# Side-chain changes in a minibinder against a universal stress protein

The starting design is a 93-residue minibinder, modelled with its second and third helices lying against a universal stress protein from Enterobacteriaceae.

Starting design: SLEEAEEELEEELEKLRKKYEKIVEKVEDEEKKEKLRIILILLIRLIRSAFQRGAPKEAIEGLLELMRKIIKGLAIQVKEELEERKKKRKKKN

Target: MYNTILMPVDVFEMELSDKAIRHAEFLAQEEGIIHLLHVLPGSANLSLHRFAADIRRFEEHLEAEANQRLQTLKQHFTLPESRLRSHVRFGSVRDEVNAMAKELHADVVVIGSHDPSITTHLLGSNASSVVRHAHVPVFVVR

In silico complex, binder last:
């Protein structure tokens, strides 16, 4: 039984497929909670000291947009909203997915992927990196 | 017209993209360079998305000004980093 399911998603570039949603909901069954996670690139390593406030303001706009799109994405699930959680993190997809899986004691990471977007493509092969570095089961929906 | 406003926006975004890319090319750290390019793509996409959703003209201009400030800050940082590297090379010679 999968009580805690983590779904990394890219809400800017592609819709999560209906197939991936249905598999995640099947794994959740009666009591499982699905956590949607969108990872945005972090600016901490860029050393933009004097102008860091402008970058942070940009990150605030991105975070707000990502949260709005995550709320819209929840509408494609048949589970009640009480069984859906959404998260926005800044960093690398690999590190943030692994950190959240550990934090939540996730039972499985479900990855649904169509063609990667320009943004997802430039962040590298996110699904491949998650599969190679995961410490929990990974369910890849094609 | 809306079509004329979209064309003006795209011209300004292309101008800012070129300025940004010129600065990023001077960055020696390949990981930092890659992250900066991803940030550029997201900046442009955010502004385009806001325009397509019918955001007020003031909001679009605010995002463009934010982009200009980021470009200015990046230019200063890269210039300082290049000057630091030149000083280190002279000390070794």
């Amino acid at each position: 039984m999968y009580n805690t399911i983590l779904m990394p998603v890219d809400v800017f570039e592609m819709e999560l497929s209906d197939k991936a949603i249905r598999h995640a909901e099947f794994l959740a069954q009666e009591e499982g909670i699905i956590h949607l996670l969108h990872v945005l690139p972090g600016s901490a390593n860029l050393s933009l000291h004097r102008f860091a406030a402008d970058i942070r303001r940009f990150e605030e706009h991105l975070e707000a947009e990502a949260n709005q799109r995550l709320q819209t994405l929840k509408q494609h699930f048949t589970l009640p909203e009480s069984r859906l959680r959404s998260h926005v993190r800044f960093g690398s997809v690999r590190d943030e997915v692994n950190a959240m899986a550990k934090e939540l004691h996730a039972d499985v990471v479900v990855i649904g992927s169509h063609d990667p977007s320009i943004t997802t493509h430039l962040l590298g092969s996110n699904a491949s990196s998650v599969v190679r570095h995961a410490h929990v089961p990974v369910f890849v929906v094609r | 017209s809306l079509e004329e406003a979209e064309e003006e926006l795209e011209e300004e975004l292309e101008k800012l993209r070129k300025k940004y890319e010129k600065i990023v090319e001077k960055v020696e750290d390949e990981e930092k360079k890659e992250k900066l390019r991803i940030i550029l793509i997201l900046l442009i996409r955010l502004i385009r998305s806001a325009f397509q959703r019918g955001a007020p003209k003031e909001a679009i201009e605010g995002l463009l000004e934010l982009m200009r400030k980021i470009i200015k800050g990046l230019a200063i940082q890269v210039k300082e980093e290049l000057e630091e590297r030149k000083k280190k090379r002279k000390k070794k010679n």

Binder residues Ile39, Leu43 and Leu46 on helix 2 join Leu66 and Ile70 on helix 3 around Phe58, which projects from a target helix. On either side, binder Arg45 and Gln77 make polar contacts with target loops. All structures and effects described here are computed, and none is measured.

Each trial is compared with the parent, the best design so far. Changes always refer to binder positions.

## Trial 1: L63H

The binder is modified through L63H, and its predicted affinity holds steady. Leu63 on helix 3 rests against target His61, and histidine keeps that contact, although binder Arg45 loses its hydrogen bond to the backbone of target Phe12. The position appears to tolerate a more polar side chain. The starting design remains the parent.

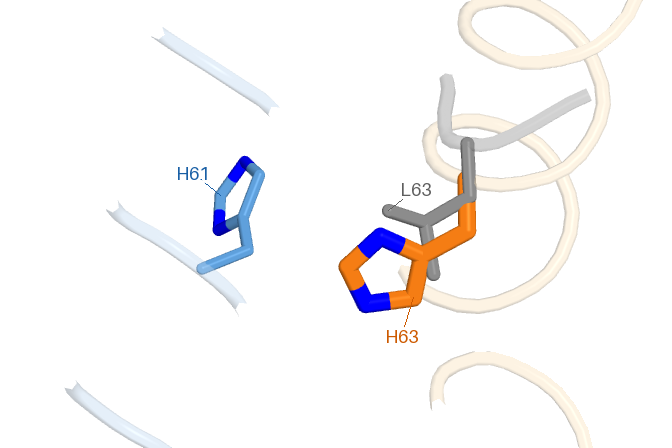
L63H, with the old side chain in gray, the new one in orange and target His61 in blue. In every panel, a dashed line is a polar contact in that particular model; the discussion ignores those that don't recur across predictions.

## Trial 2: I39T

Applied to the parent, I39T is predicted to strongly disfavor binding and is dropped. Ile39 on helix 2 contacts target Phe58, whereas the variant has no reliable placement. Threonine keeps the branched shape but is smaller and polar, which probably suits the aromatic ring poorly.

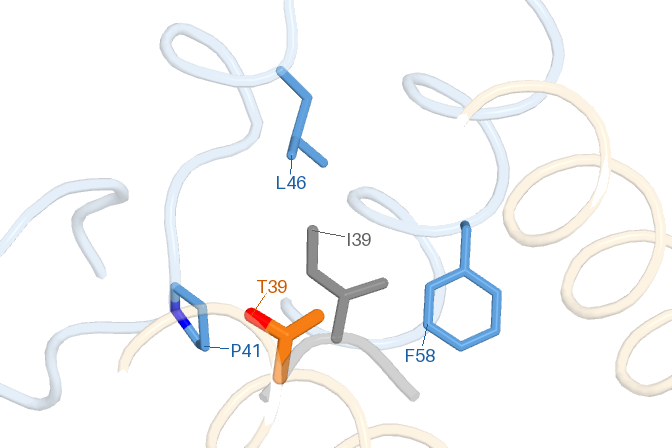
I39T with target Pro41, Leu46 and Phe58.

## Trial 3: L46A

For L46A, the predicted outcome is a loss of affinity, and the parent stays. Binder Leu46 on helix 2 spans target Phe58, His61 and Glu65. The variant's pose is uncertain, but a methyl group is presumably too short to cover this stretch of helix.

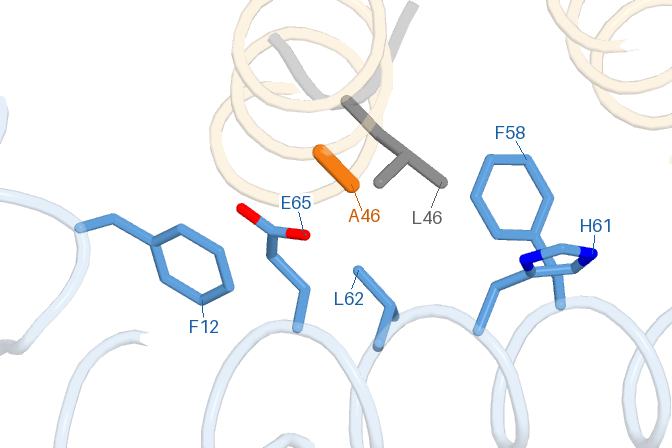
L46A with target Phe12, Phe58, His61, Leu62 and Glu65.

## Trial 4: K69Q

In predicted binding, the K69Q variant falls far below the parent and is set aside. Lys69 on helix 3 lies against target Asp54; with glutamine, no dependable pose emerges. Losing a positive charge near the aspartate may matter, although the parent shows no salt bridge there.

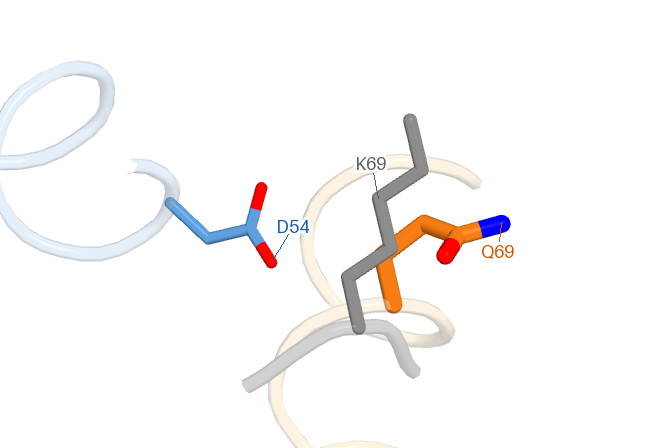
K69Q with target Asp54.

## Trial 5: L66H

With L66H, the binder's predicted affinity falls sharply, and the change is not kept. Leu66 on helix 3 nestles against target Asp54, Arg57 and Phe58. The variant cannot be placed with confidence, plausibly because a flat, polar ring fits this site less well than leucine.

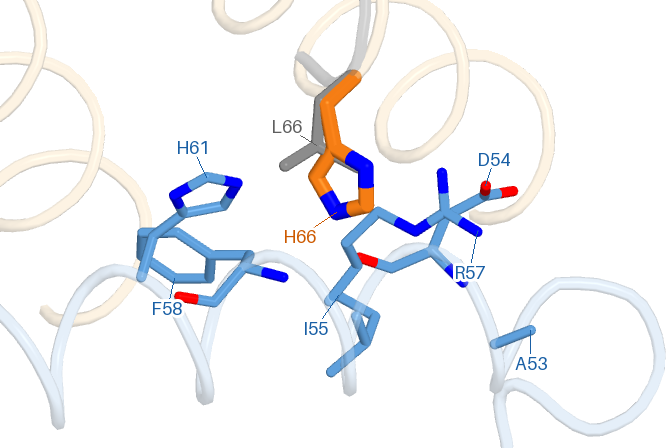
L66H laid onto the parent's pose, with target residues including Asp54, Arg57 and Phe58.

## Trial 6: I70L

Made in the parent, I70L disfavors modelled binding and is discarded. Ile70 on helix 3 meets target Asp54, Ile55 and Phe58, while the leucine variant's contacts are unresolved. The two side chains share size and hydrophobicity, so the position of the branch seems to matter.

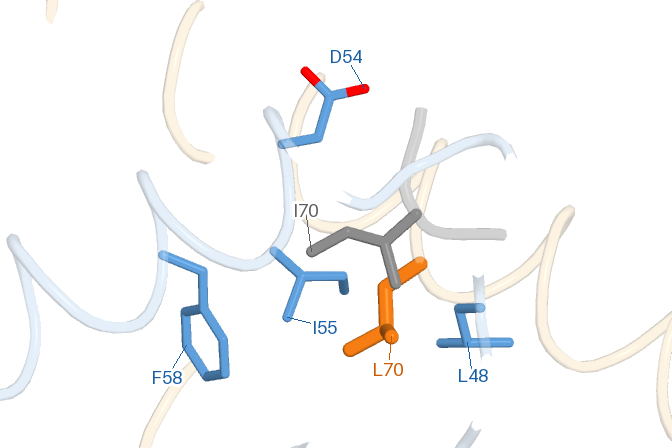
I70L with target Leu48, Asp54, Ile55 and Phe58.

## Trial 7: L43A

The prediction for L43A is essentially no change in affinity. Alanine at this helix 2 position still reaches target Phe58. Meanwhile, binder Leu46 gains contact with target Leu62, and binder Ile39 loses contact with target Phe58. These shifts may offset each other. The parent keeps its leucine.

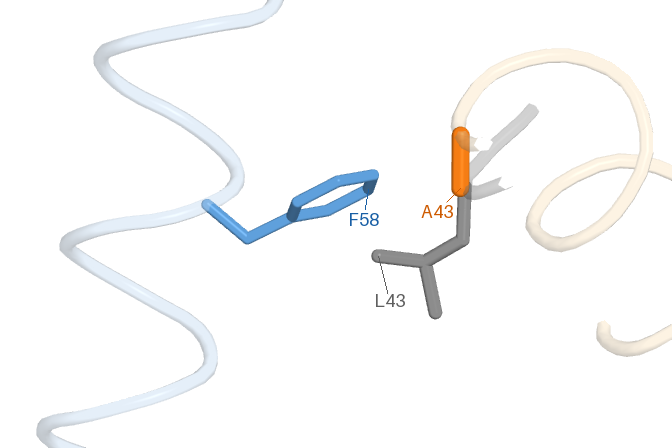
L43A with target Phe58.

## Trial 8: L36V

The L36V variant underperforms the parent in predicted binding and is left behind. Leu36 on helix 2 only grazes target Leu46, yet valine leaves the pose in doubt. So slight a contact does not explain the loss.

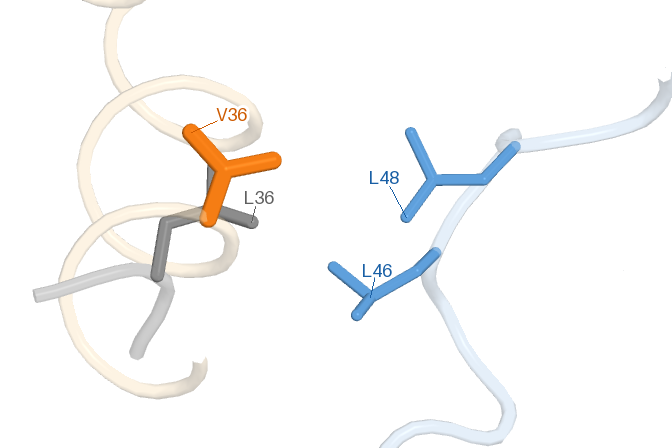
L36V with target Leu46 and Leu48.

## Trial 9: I70R

When the binder carries I70R, its computed affinity drops steeply, so isoleucine stays. The parent's packing against target Asp54, Ile55 and Phe58 gives way to an uncertain pose. Arginine could in principle pair with the aspartate, but its length and charge probably conflict with a site where even leucine fares poorly.

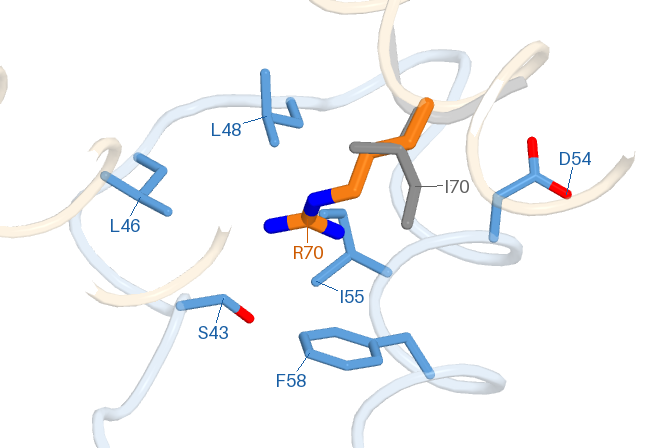
I70R laid onto the parent's pose, with target residues including Asp54, Ile55 and Phe58.

## Trial 10: L66A

Applied to the parent, L66A heavily disfavors predicted binding and is not retained. No trustworthy pose results. Alanine likely leaves empty the space that leucine fills beside target Asp54, Arg57 and Phe58.

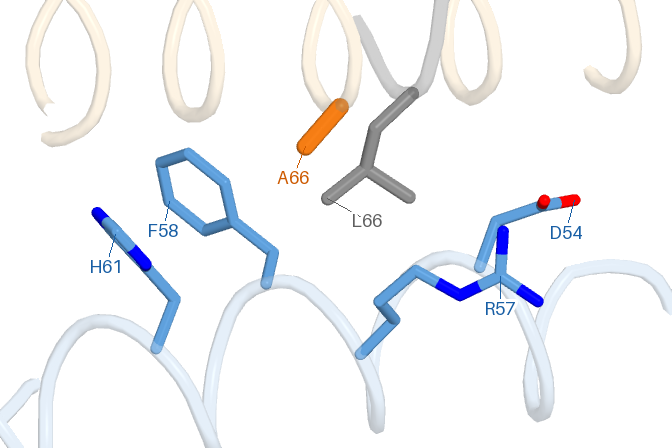
L66A with target Asp54, Arg57, Phe58 and His61.

## Trial 11: L66M

For L66M, the predicted outcome is a large loss of affinity, and the parent stands. Methionine is hydrophobic and close to leucine in size, yet it gives no reliable fit against target Asp54, Arg57 and Phe58. Together with histidine and alanine, it suggests that the site depends on leucine's branched shape.

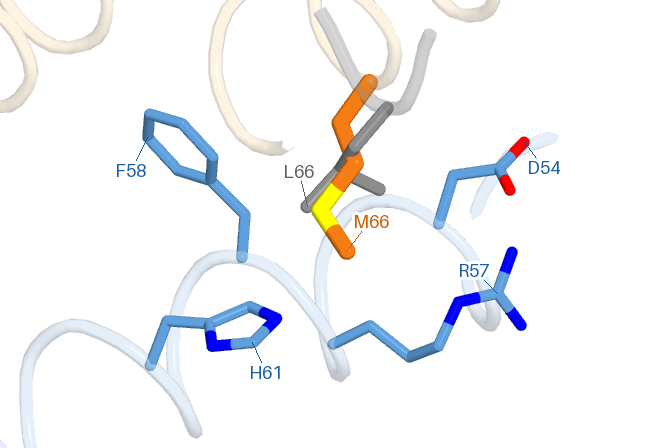
L66M with target Asp54, Arg57, Phe58 and His61.

## Trial 12: I76E

The I76E variant outperforms the parent in predicted binding. Ile76 on helix 3 has no consistent target partner, whereas glutamate brushes target Arg50. Attraction between the opposite charges may help, even though the contact is light.

Elsewhere, binder Ile39, Leu46 and Arg53 gain packing against target Ile55, Leu62 and Glu65, respectively, while binder Arg45 loses its hydrogen bond to the backbone of target Phe12. The benefit may therefore be spread across the interface. This variant becomes the parent.

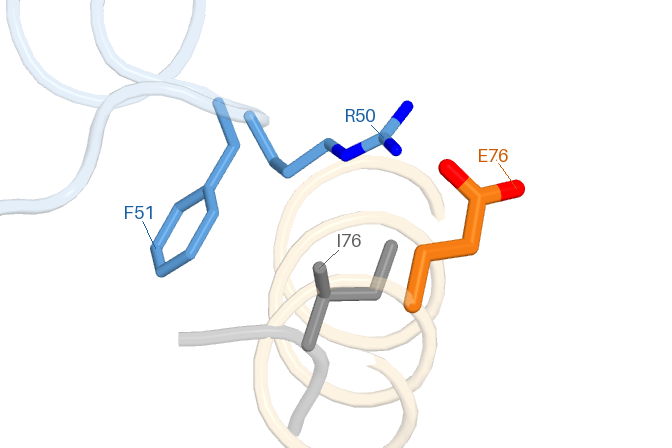
I76E with target Arg50 and Phe51.

## Trial 13: R45A

The binder is altered through R45A, and its predicted affinity stays about level. Arg45 on helix 2 leans on target Phe12 and forms a salt bridge with target Glu13; alanine only skims target Phe12 and Arg69.

Binder Leu42 trades target Phe58 for Phe12, binder Ile39 and Leu46 lose their newly gained contacts, and binder Arg53 nears the like-charged target Arg69. These shifts do not readily explain the neutral result, though exposed salt bridges often contribute little. The change is not carried forward.

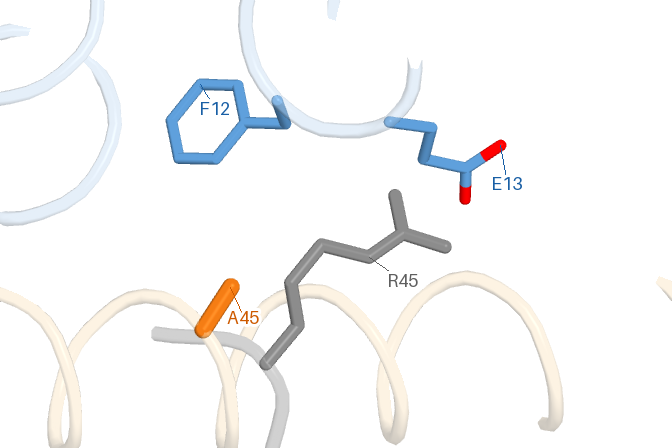
R45A with target Phe12 and Glu13.

## Trial 14: L74T

Introduced into the parent, L74T strongly disfavors computed binding and is dropped. Leu74 on helix 3 sits against target loop residue Phe51, and the variant has no clear binding arrangement. Threonine probably offers the ring too little nonpolar surface, and it is also less suited to a helix.

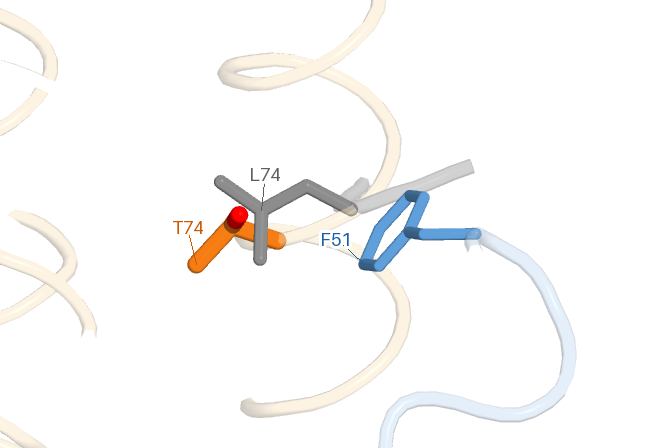
L74T with target Phe51.

## Trial 15: Q77R

The expected outcome of Q77R is a large loss of affinity, so the parent is unchanged. Gln77 on helix 3 hydrogen-bonds to the target backbone at Ser47, His49 and Arg50 and lies against target Leu48 and Arg50. The variant's pose is unreliable. Arginine can donate hydrogen bonds too, but it is probably too long to reproduce the amide's fit in this loop.

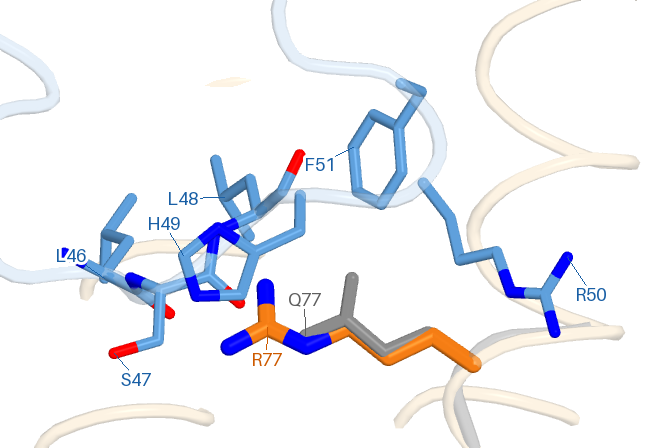
Q77R laid onto the parent's pose, with target Leu46 through Phe51.

## Trial 16: Q77L

The Q77L variant trails the parent in predicted binding and is not adopted. Leucine loses glutamine's hydrogen bonds and makes only glancing contact with target Ser47 and Leu48. Binder Ile39, Arg53 and Ile70 also lose packing against target Ile55, Glu65 and Phe51, respectively. Similar bulk apparently cannot replace a well-placed amide.

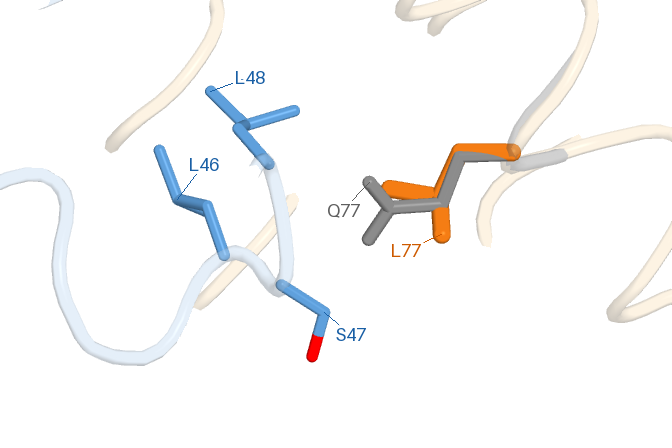
Q77L, with the parent laid onto the new pose, beside target Leu46, Ser47 and Leu48.

## Trial 17: A50V

With A50V, the binder's predicted affinity rises greatly. Ala50 on helix 2 scarcely reaches target Glu65, whereas valine packs against it. The added methyl groups plausibly fill a gap beside the glutamate's carbon chain, since even a charged residue offers nonpolar surface. The change is kept.

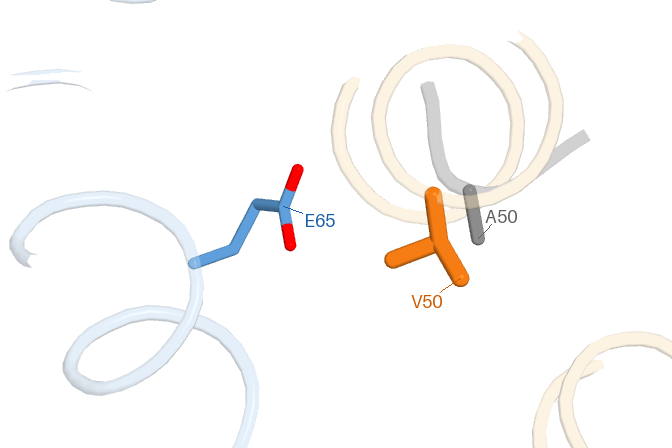
A50V with target Glu65.

## The final design and what the target favors

The best design is I76E/A50V, which is predicted to bind far better than the start.

Final design: SLEEAEEELEEELEKLRKKYEKIVEKVEDEEKKEKLRIILILLIRLIRSVFQRGAPKEAIEGLLELMRKIIKGLAEQVKEELEERKKKRKKKN

In its confidently modelled interface, binder Glu76 and Glu80 form salt bridges with target Arg50. Beside Val50, binder Ser49 hydrogen-bonds to target Glu65 and Arg69, and binder Arg53 pairs with that same glutamate.

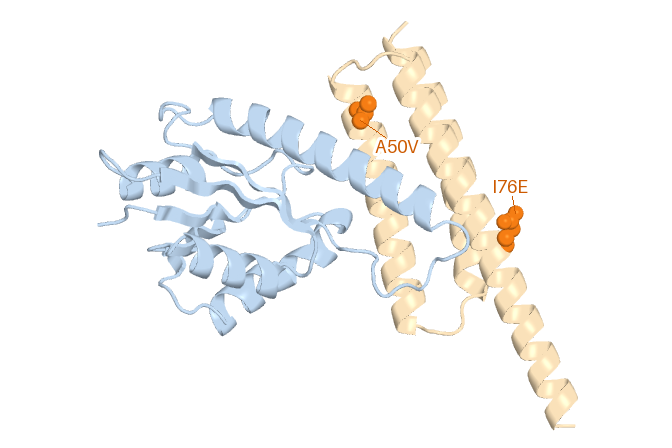
The final complex, with the target in pale blue, the binder in pale orange and the I76E/A50V side chains as orange spheres.

The predictions favor a closely fitted hydrophobic core, with binder Ile39, Leu46, Leu66 and Ile70 around target Phe58 and binder Leu74 against target Phe51. Around this core, they favor a binder with glutamine at 77 for the loop backbone, lysine at 69 near target Asp54, glutamate at 76 near target Arg50 and valine at 50 against target Glu65. Binder positions 43, 45 and 63 each tolerate the one substitution tried.

The predictions argue against shrinking the core side chains, making them polar or charged, or replacing binder Gln77. Even conservative swaps at binder positions 36, 66 and 70 are predicted to cost affinity, so side-chain shape appears to matter alongside hydrophobicity.